# Shaping an antibody Fv against a Closterium TH1 domain

An isoleucine on one of the target's strands lies where all three heavy-chain binding loops of the starting antibody meet. The target is a TH1 domain-containing protein, or possibly one domain of it, from the Closterium peracerosum-strigosum-littorale complex. Every structure and effect described here comes from prediction, and nothing has been measured.

Target sequence: MDLGSSALSNGAGGPDTSLRTTSSSGSAGFVRVRRRAATHKVFQGDYLQLADENHAILKMLRKQGDQSVIFADTVAKVNRHNKIVPRLLVVTEKAVYVIERDTFRLKRRIPLDIIESLYLSELADNFLALMVPKEFDCLLVSTRKTEIVTVLVDATKTTGRELKVCFSNKFEYTIDPDTTRQVEFSQVPGGVSTRITNAI

Starting Fv: VH: QVQLVQSGAEVRKPGASVKVSCKASGDDYTNTAISWVRQAPGQGLEWMGSIELFIGQTAYAQKFQGRVTITADESTSTAYMELSSLRSEDTAIYYCARSYFLEPKLHSWGKGTLVTVSS VL: DIQMTQSPSTLSASIGDRVTITCRASEGISNELAWYQQKPGKAPKLLIYKASSLESGAPSRFSGSGSGTDFTLTISSLQPDDFATYYCQQHYKHPITFGGGTKLEIK

Folding the sequences together gives this model.
């Protein structure tokens, strides 16, 4: 909805990586929840409470050498069969993790430095695409897409790189080297109409 | 096979509100959308709006914008339709119907809930 | 909004007849059209989707055709169980819209 101006975040200094998770139970962990007040909103960061609730995911992050959780939440992903599947999305100082919700199996780790751009519509839908030309793209749905965009832009900026945020009501995304899809968003009475078709 | 169980008949006076429920049995909640379609006596089918159950995204027909609210409760696998500022012409059977993400054909329907608005 | 125009509004036919019902969209909807059957006092039942795909459990005497703006539902040999009201519906984009219905009556 209002992501255009918020996503580009005014005064995007370095992210604060030392936020606490909710429980304060004293769980041993380096996991920190980043909260940021952008445009007068307060972002919680870790909606999964990883320090207290998910030791398996923390262990996975440690094995990769990642040290800070900037964002963690349940999101929807549009899979290769055009179905909505639940996923855990975890953003660290180094990468985006897409994790199977029920088994905690890692489905994908996307280093921040290979995410070329983010695509959103100009409308009030909840879709967000991560464009990863060196691999393949990822189409997500989240009511917290503004926070996700902000976190990714800020984390990428600390490496001296500016993550491109694009707004378009029609764009293509790849699901593998041989398959490209087109997504189109249309303003209609009462909402946003979404269509996903094969590109050709 | 797929079951949509709707709440029972309602009688209301003009100006009131009504809330109809639709419980979506089955294991594909995350991929399910629920549409609300009404049918006045002797009339055709009229789509009111829909909700994608897992992602919470809604769409409404313009005629009902501002009067209808469609919600869902994941813990009970139930969608709700609330229609406010009722008038006598809102007397109708209100159906819920199921579709999948990006496949808005309505492959399964509830039995309908009669809402009668009378002074 | 995409307007769906059905014709005829009422159709009288005899058992065994070949029956054709038409549906026209006000703009192109590709093949994103469904047909529903509704009997008095019952919820609608999906018969056809994607213009020509027969829903599981629907009788094979029902078929659909068309693309773009012009669509037809055909019943090859009318049976007693087929006397009902039929609705088309575009599933191309929101808002979802239905045709006005065709009431199929016994002659």
């Amino acid at each position: 909805m209002d992501l255009g101006s918020s996503a580009l975040s005014n005064g995007a200094g370095g992210p604060d990586t030392s936020l606490r998770t909710t429980s304060s139970s004293g769980s041993a962990g380096f996991v920190r929840v980043r909260r940021r007040a952008a445009t007068h909103k307060v972002f919680q960061g870790d909606y999964l409470q990883l320090a207290d609730e998910n030791h398996a995911i923390l262990k996975m992050l440690r094995k990769q050498g990642d040290q800070s959780v900037i964002f963690a939440d349940t999101v929807a992903k549009v899979n290769r069969h055009n179905k909505i599947v639940p996923r855990l999305l975890v953003v660290t100082e180094k990468a985006v993790y897409v994790i199977e919700r029920d088994t905690f199996r890692l489905k994908r780790r996307i280093p921040l430095d290979i995410i070329e751009s983010l695509y959103l519509s100009e409308l009030a839908d909840n879709f967000l695409a991560l464009m990863v030309p060196k691999e393949f793209d990822c189409l997500l749905v989240s009511t917290r897409k503004t926070e996700i965009v902000t976190v990714l832009v800020d984390a990428t900026k600390t490496t001296g790189r500016e993550l491109k945020v694009c707004f378009s009501n029609k764009f293509e995304y790849t699901i593998d080297p041989d398959t490209t899809r087109q997504v189109e968003f249309s303003q209609v009475p009462g909402g946003v109409s979404t269509r996903i078709t094969n590109a050709i | 096979q797929v079951q949509l169980v709707q709440s029972g008949a309602e009688v209301r006076k003009p100006g009131a509100s009504v809330k109809v429920s639709c419980k979506a049995s089955g294991d594909d909640y995350t991929n399910t959308a629920i549409s609300w379609v009404r049918q006045a006596p002797g009339q055709g089918l009229e789509w009111m709006g829909s909700i994608e159950l897992f992602i919470g995204q809604t769409a409404y027909a313009q005629k009902f914008q501002g009067r209808v609210t469609i919600t869902a409760d994941e813990s009970t696998s139930t969608a709700y339709m609330e229609l406010s500022s009722l008038r006598s012409e809102d007397t109708a059977i209100y159906y819920c119907a199921r579709s999948y993400f990006l496949e808005p054909k309505l492959h399964s329907w509830g039995k309908g809930t009669l809402v009668t608005v009378s002074s | 909004d995409i307007q769906m125009t059905q014709s005829p509004s009422t159709l009288s036919a005899s058992i065994g007849d070949r029956v054709t019902i038409t549906c026209r969209a006000s703009e192109g909807i590709s093949n994103e059209l469904a047909w529903y059957q509704q009997k008095p006092g019952k919820a609608p039942k999906l018969l056809i989707y994607k213009a020509s795909s027969l829903e599981s459990g629907a009788p094979s005497r029902f078929s659909g055709s068309g693309s773009g703006t012009d669509f037809t539902l055909t019943i090859s040999s009318l049976q007693p169980d087929d006397f009902a009201t039929y609705y088309c519906q575009q599933h191309y984009k929101h808002p979802i819209t239905f045709g006005g219905g065709t009431k199929l009556e016994i002659k």

Residues are numbered sequentially along each chain, without an antibody numbering scheme. The central isoleucine is target I84, and light-chain Y92 and H94 rest on another strand, at target R195 and S193. Each variant is compared with the template, the best design up to that point.

## 1. Heavy-chain F54L

Heavy-chain F54, in CDR-H2, lies against target A76, I84 and P86. Leucine keeps the position hydrophobic but removes the ring.

The variant ranks far worse, and F54 stays. No reliable complex emerges, so new contacts cannot be assigned. A broad, flat ring probably covers this nonpolar patch in a way that a smaller, branched side chain cannot.

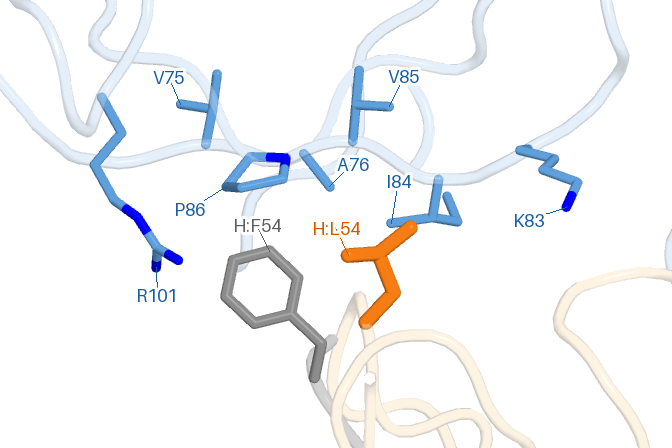
Heavy-chain F54L, overlaid on the template's pose near target A76, I84 and P86, with the old side chain gray, the new one orange and target residues blue. Only one of the repeated predictions is pictured each time, with dashes for its possible hydrogen bonds; some don't hold up in repeat predictions, and the text doesn't count them.

## 2. Heavy-chain L102P

In CDR-H3, heavy-chain L102 contacts target N82 and I196. Proline is more compact and restricts the backbone.

The mutation is predicted to be beneficial and enters the template. P102 keeps the contact with N82 but no longer reaches I196. Since the ranking improves despite that loss, reduced bulk or a more suitable loop shape may matter more here than hydrophobic reach.

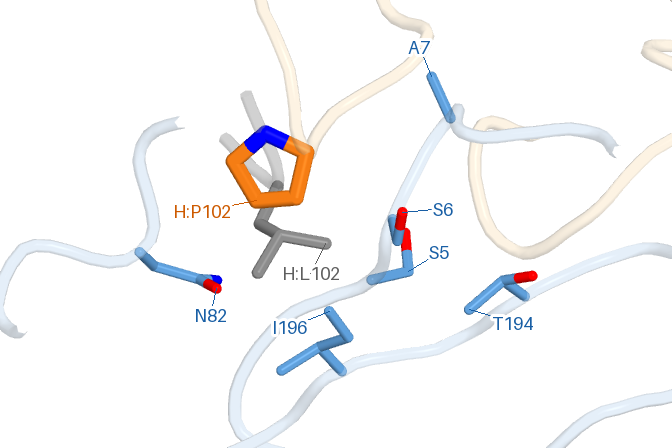
Heavy-chain L102P beside target N82, T194 and I196.

## 3. Heavy-chain T58S

Heavy-chain T58, in CDR-H2, only grazes target G190. Serine retains its hydroxyl and drops its methyl group.

The predicted effect is neutral, so the template keeps threonine. S58 hydrogen-bonds to the G190 backbone, and the Fv settles differently. Light-chain H94 exchanges a backbone hydrogen bond to target S193 for one through its side chain, while heavy-chain F54 loses target P86. These gains and losses may cancel.

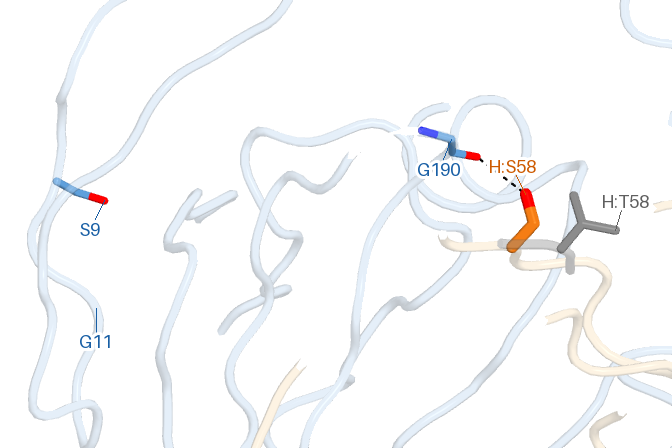
Heavy-chain T58S with target S9, G11 and G190.

## 4. Heavy-chain S99A

Heavy-chain S99, at the base of CDR-H3, has no persistent contact with the target. Alanine removes its hydroxyl.

This variant underperforms in silico and is set aside. A99 makes no lasting contact either, so the interface offers no explanation. The hydroxyl may help support the loop from within the antibody.

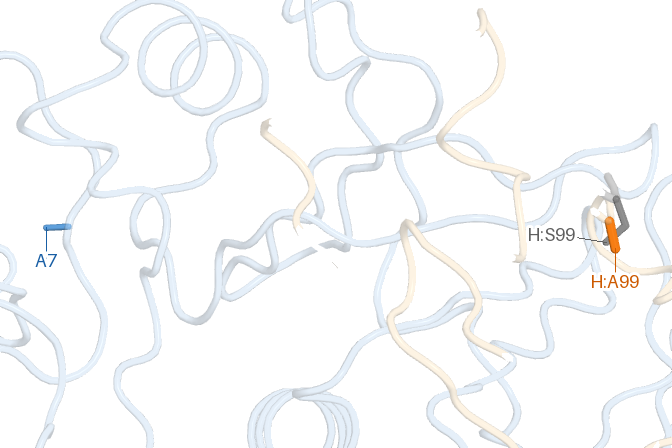
Heavy-chain S99A with target A7.

## 5. Heavy-chain P102I

The template's heavy-chain P102 sits against target N82. Isoleucine brings a larger hydrophobic side chain that branches next to the backbone.

Predicted affinity is much lower, and proline remains. The Fv can no longer be placed with confidence. Leucine is the same size and is accommodated in the starting design, so the likely difficulty is the position of the branch, which could crowd N82 or distort the loop.

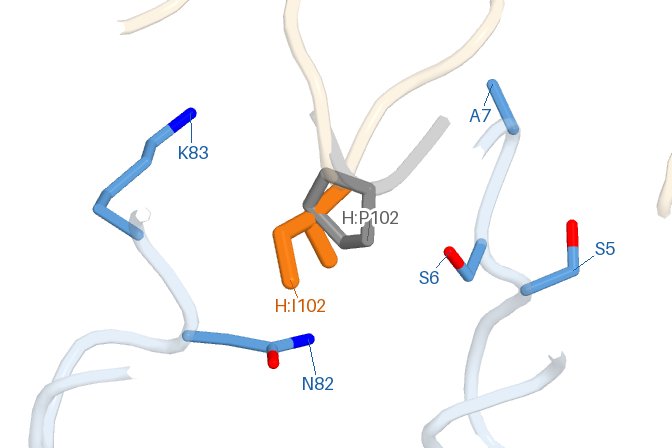
Heavy-chain P102I, overlaid on the template's pose near target N82 and K83.

## 6. Heavy-chain Y100G

Heavy-chain Y100 belongs to CDR-H3 but does not consistently touch the target. Glycine removes the whole side chain and frees the backbone.

The mutation is predicted to be strongly deleterious and is not kept. The modelled complex becomes uncertain, which lost target contacts cannot explain. Y100 may brace the loop so that its neighbor, heavy-chain F101, faces the target properly.

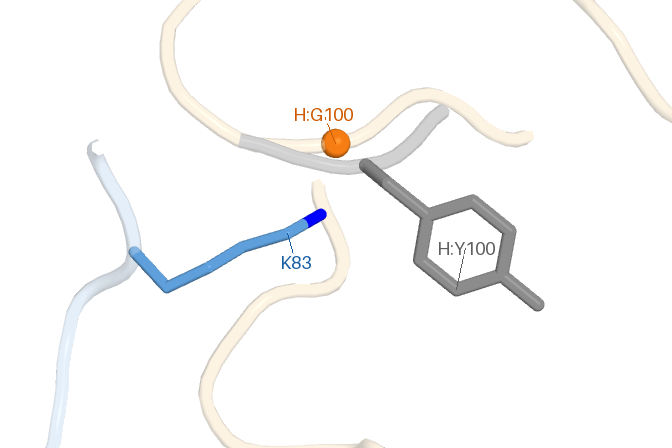
Heavy-chain Y100G with target K83.

## 7. Heavy-chain I55Y

Heavy-chain I55, in CDR-H2, nestles against target I84 and V141. Tyrosine introduces a long aromatic side chain with a polar tip.

The variant ranks far below the template, which retains I55. No dependable binding arrangement is found. The space between these aliphatic target residues probably suits a compact hydrophobic group, with little room for a ring or its hydroxyl.

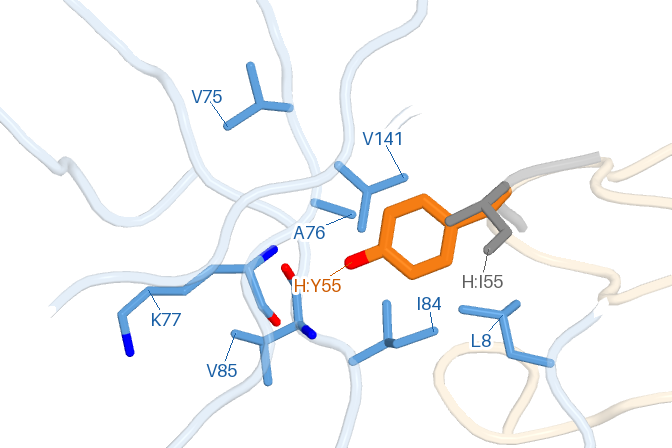
Heavy-chain I55Y, overlaid on the template's pose near target A76, I84 and V141.

## 8. Heavy-chain P102R

Here heavy-chain P102, the neighbor of target N82, becomes arginine, which is long, flexible and positively charged.

In silico, this variant underperforms by a wide margin, and proline again stays. Its placement is too uncertain to reveal contacts. Arginine may be too bulky for the position, and its charge may be unwelcome in a site that includes target K83 and R195.

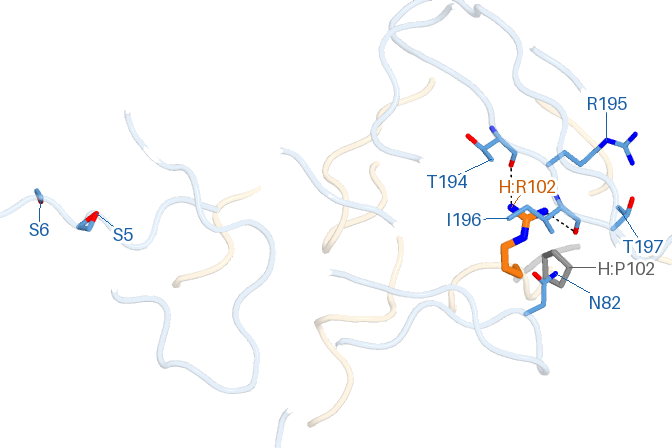
Heavy-chain P102R with target N82, T194, R195 and I196.

## 9. Heavy-chain N31D

Heavy-chain N31, in CDR-H1, leans on target K83 and I84 and hydrogen-bonds to the I84 backbone. Aspartate has nearly the same shape but carries a negative charge.

Predicted affinity falls sharply, so N31 is retained. The model finds no convincing complex, even though K83 might seem a natural partner for an acid. Asparagine can donate a hydrogen bond to a backbone carbonyl, whereas charged aspartate cannot, and this is a plausible cause.

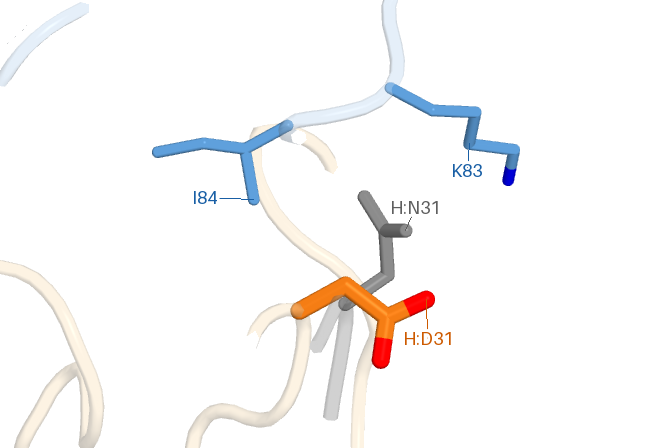
Heavy-chain N31D beside target K83 and I84.

## 10. Light-chain S30A

Light-chain S30, in CDR-L1, makes no sustained contact with the target. Alanine replaces it with a similarly small, nonpolar residue.

The mutation is predicted to be neutral, leaving the template unchanged. A30 does not engage the target either, and the hydroxyl appears dispensable. The same substitution is costly at heavy-chain S99, so a lack of contacts does not by itself show whether a residue can be changed.

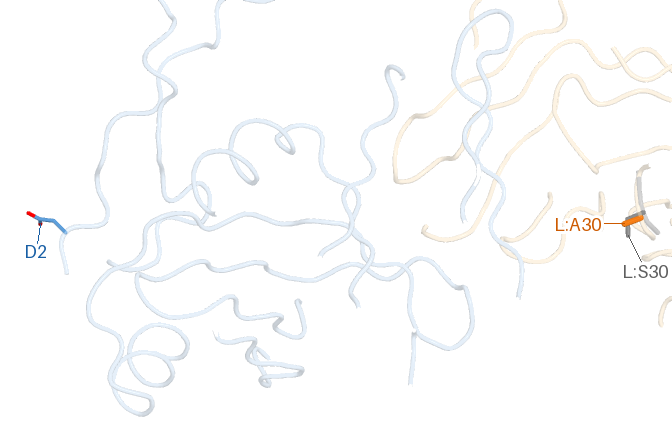
Light-chain S30A with target D2.

## 11. Heavy-chain F101Y

In the template, heavy-chain F101 of CDR-H3 fits against target V78, N82, K83 and I84. Tyrosine adds only a hydroxyl to its ring.

The variant ranks much worse and is dropped. It yields no trustworthy model of the interface. The ring probably points into a snug, largely nonpolar space, where a hydroxyl would clash or lose its water without finding a new partner.

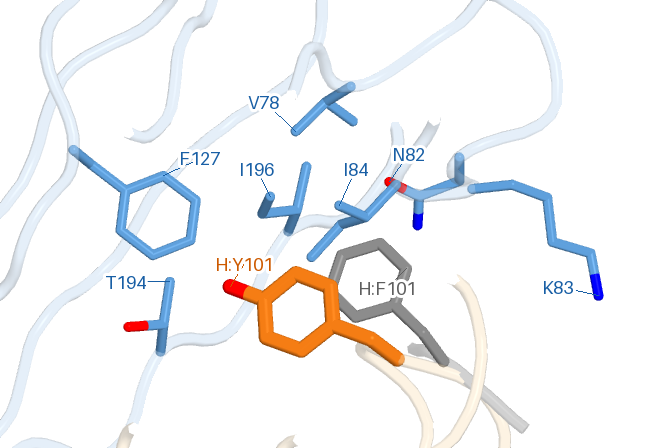
Heavy-chain F101Y among target V78, N82, K83, I84 and F127.

## 12. Heavy-chain P104Y

Heavy-chain P104, farther along CDR-H3, forms no stable contact with the target. Tyrosine offers greater reach and a hydrogen-bonding group.

The two designs rank about equally, and P104 stays. Y104 hydrogen-bonds to the backbone of target T194, and light-chain H94 gains a hydrogen bond to target S193. These additions may only repay the cost of displacing water and giving up proline's rigidity.

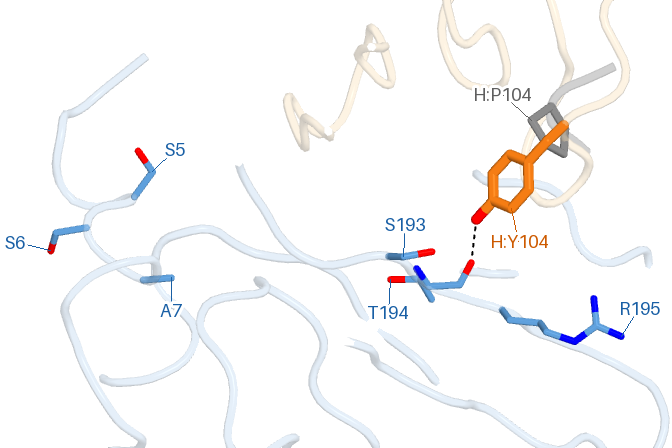
Heavy-chain P104Y near target S193, T194 and R195.

## 13. Heavy-chain T58K

Heavy-chain T58 still makes only glancing contact with target G190. Lysine substitutes a long, flexible side chain with a positive charge.

This variant far outperforms the template in silico and replaces it, giving heavy-chain T58K/L102P. K58 brushes along the target from V188 through V192, and the Fv repositions. Heavy-chain I55 now reaches target F127, and light-chain H94 bonds to target S193 through its side chain in place of its backbone.

The lysine's own contacts are light, so the benefit may come from better seating of the whole interface. Its charge could contribute, although no salt bridge is evident.

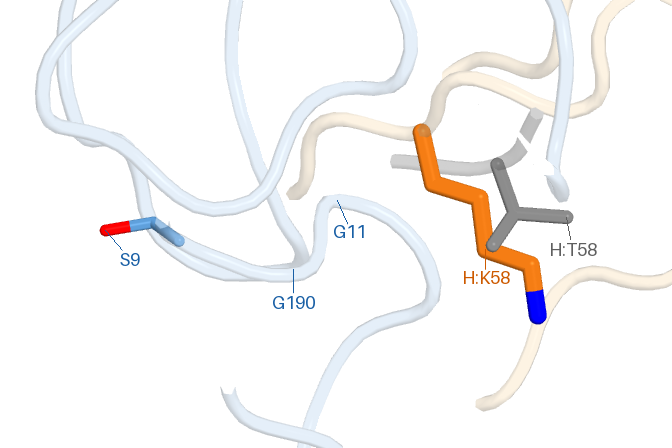
Heavy-chain T58K with target S9, G11 and G190.

## 14. Heavy-chain P102A

In the new template, heavy-chain P102 rests against target N82. Alanine shrinks the side chain to a methyl group and releases the backbone constraint.

Predicted affinity is higher, and the template becomes heavy-chain T58K/L102A. A102 merely skims N82. Elsewhere, heavy-chain T30 gains contact with target P86, heavy-chain Q57 with target V192, and heavy-chain F101 with target V78. Heavy-chain N31 and F54 both lose packing against target I84.

Proline's rigidity is evidently not required. Taken together, the variants at this position suggest that a small residue lets the surrounding loops settle against the target.

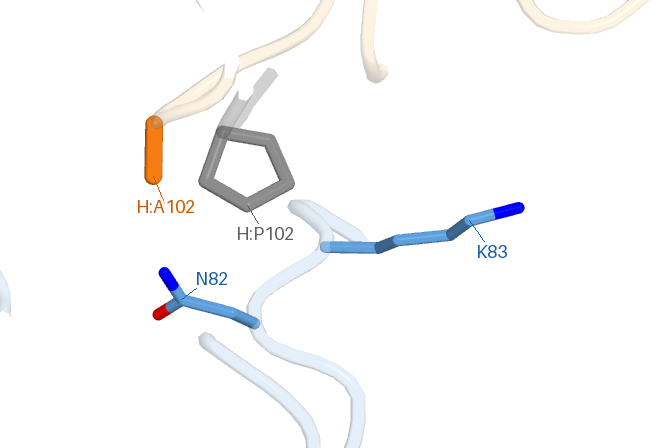
Heavy-chain P102A beside target N82 and K83.

## 15. Heavy-chain K58D

Heavy-chain K58 runs lightly along target V188 to V192. Aspartate shortens the side chain and reverses its charge.

The predicted effect is severely deleterious, and lysine is kept. No well-defined complex results. Shortness alone is an unlikely cause, because threonine and serine are both accommodated. A negative charge may sit poorly beside the backbone carbonyls of this target loop, though the contacts do not establish that.

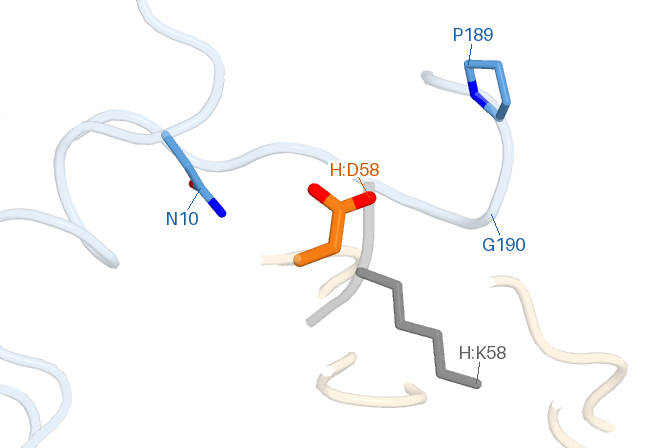
Heavy-chain K58D with target N10, P189 and G190.

## What the target asks of a binder

The best design overall is heavy-chain T58K/L102A, which ranks far better than the start and has a confidently predicted interface.

Final Fv: VH: QVQLVQSGAEVRKPGASVKVSCKASGDDYTNTAISWVRQAPGQGLEWMGSIELFIGQKAYAQKFQGRVTITADESTSTAYMELSSLRSEDTAIYYCARSYFAEPKLHSWGKGTLVTVSS VL: DIQMTQSPSTLSASIGDRVTITCRASEGISNELAWYQQKPGKAPKLLIYKASSLESGAPSRFSGSGSGTDFTLTISSLQPDDFATYYCQQHYKHPITFGGGTKLEIK

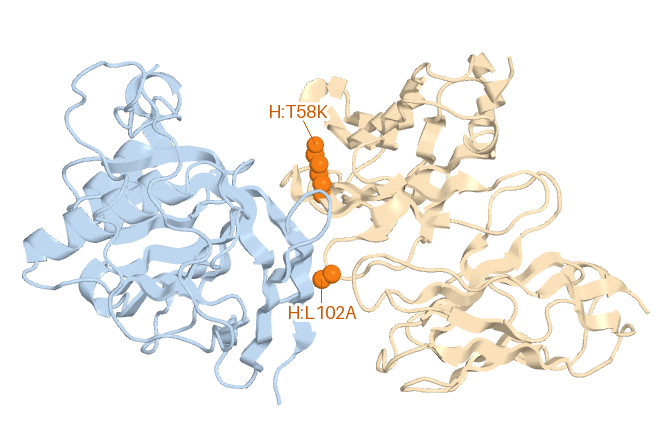
The final complex, with the target pale blue, the Fv pale orange and the side chains that differ from the start shown as orange spheres.

The predictions favor closely fitted hydrophobic side chains around target I84. Heavy-chain F54 covers target A76 and P86, heavy-chain I55 meets target I84, F127 and V141, and heavy-chain F101 lies against target V78, I84, F127 and I196. Neutral polar groups complete this region, with heavy-chain T30 and N31 hydrogen-bonding to the I84 backbone.

Along the site's other edge, heavy-chain Q57 hydrogen-bonds to target V192 and T194, while framework residues Y60, Q62 and Q65 of the heavy chain engage the target loop at P189 and G190. Light-chain Y92 and H94 hold target R195 and S193. None of these binder residues is mutated here, so their individual importance is untested.

In the heavy chain, the predictions also favor lysine at 58, a small residue at 102, and keeping S99 and Y100, which probably support CDR-H3. They disfavor aspartate at 31 or 58, leucine at 54, tyrosine at 55 or 101, and isoleucine or arginine at 102.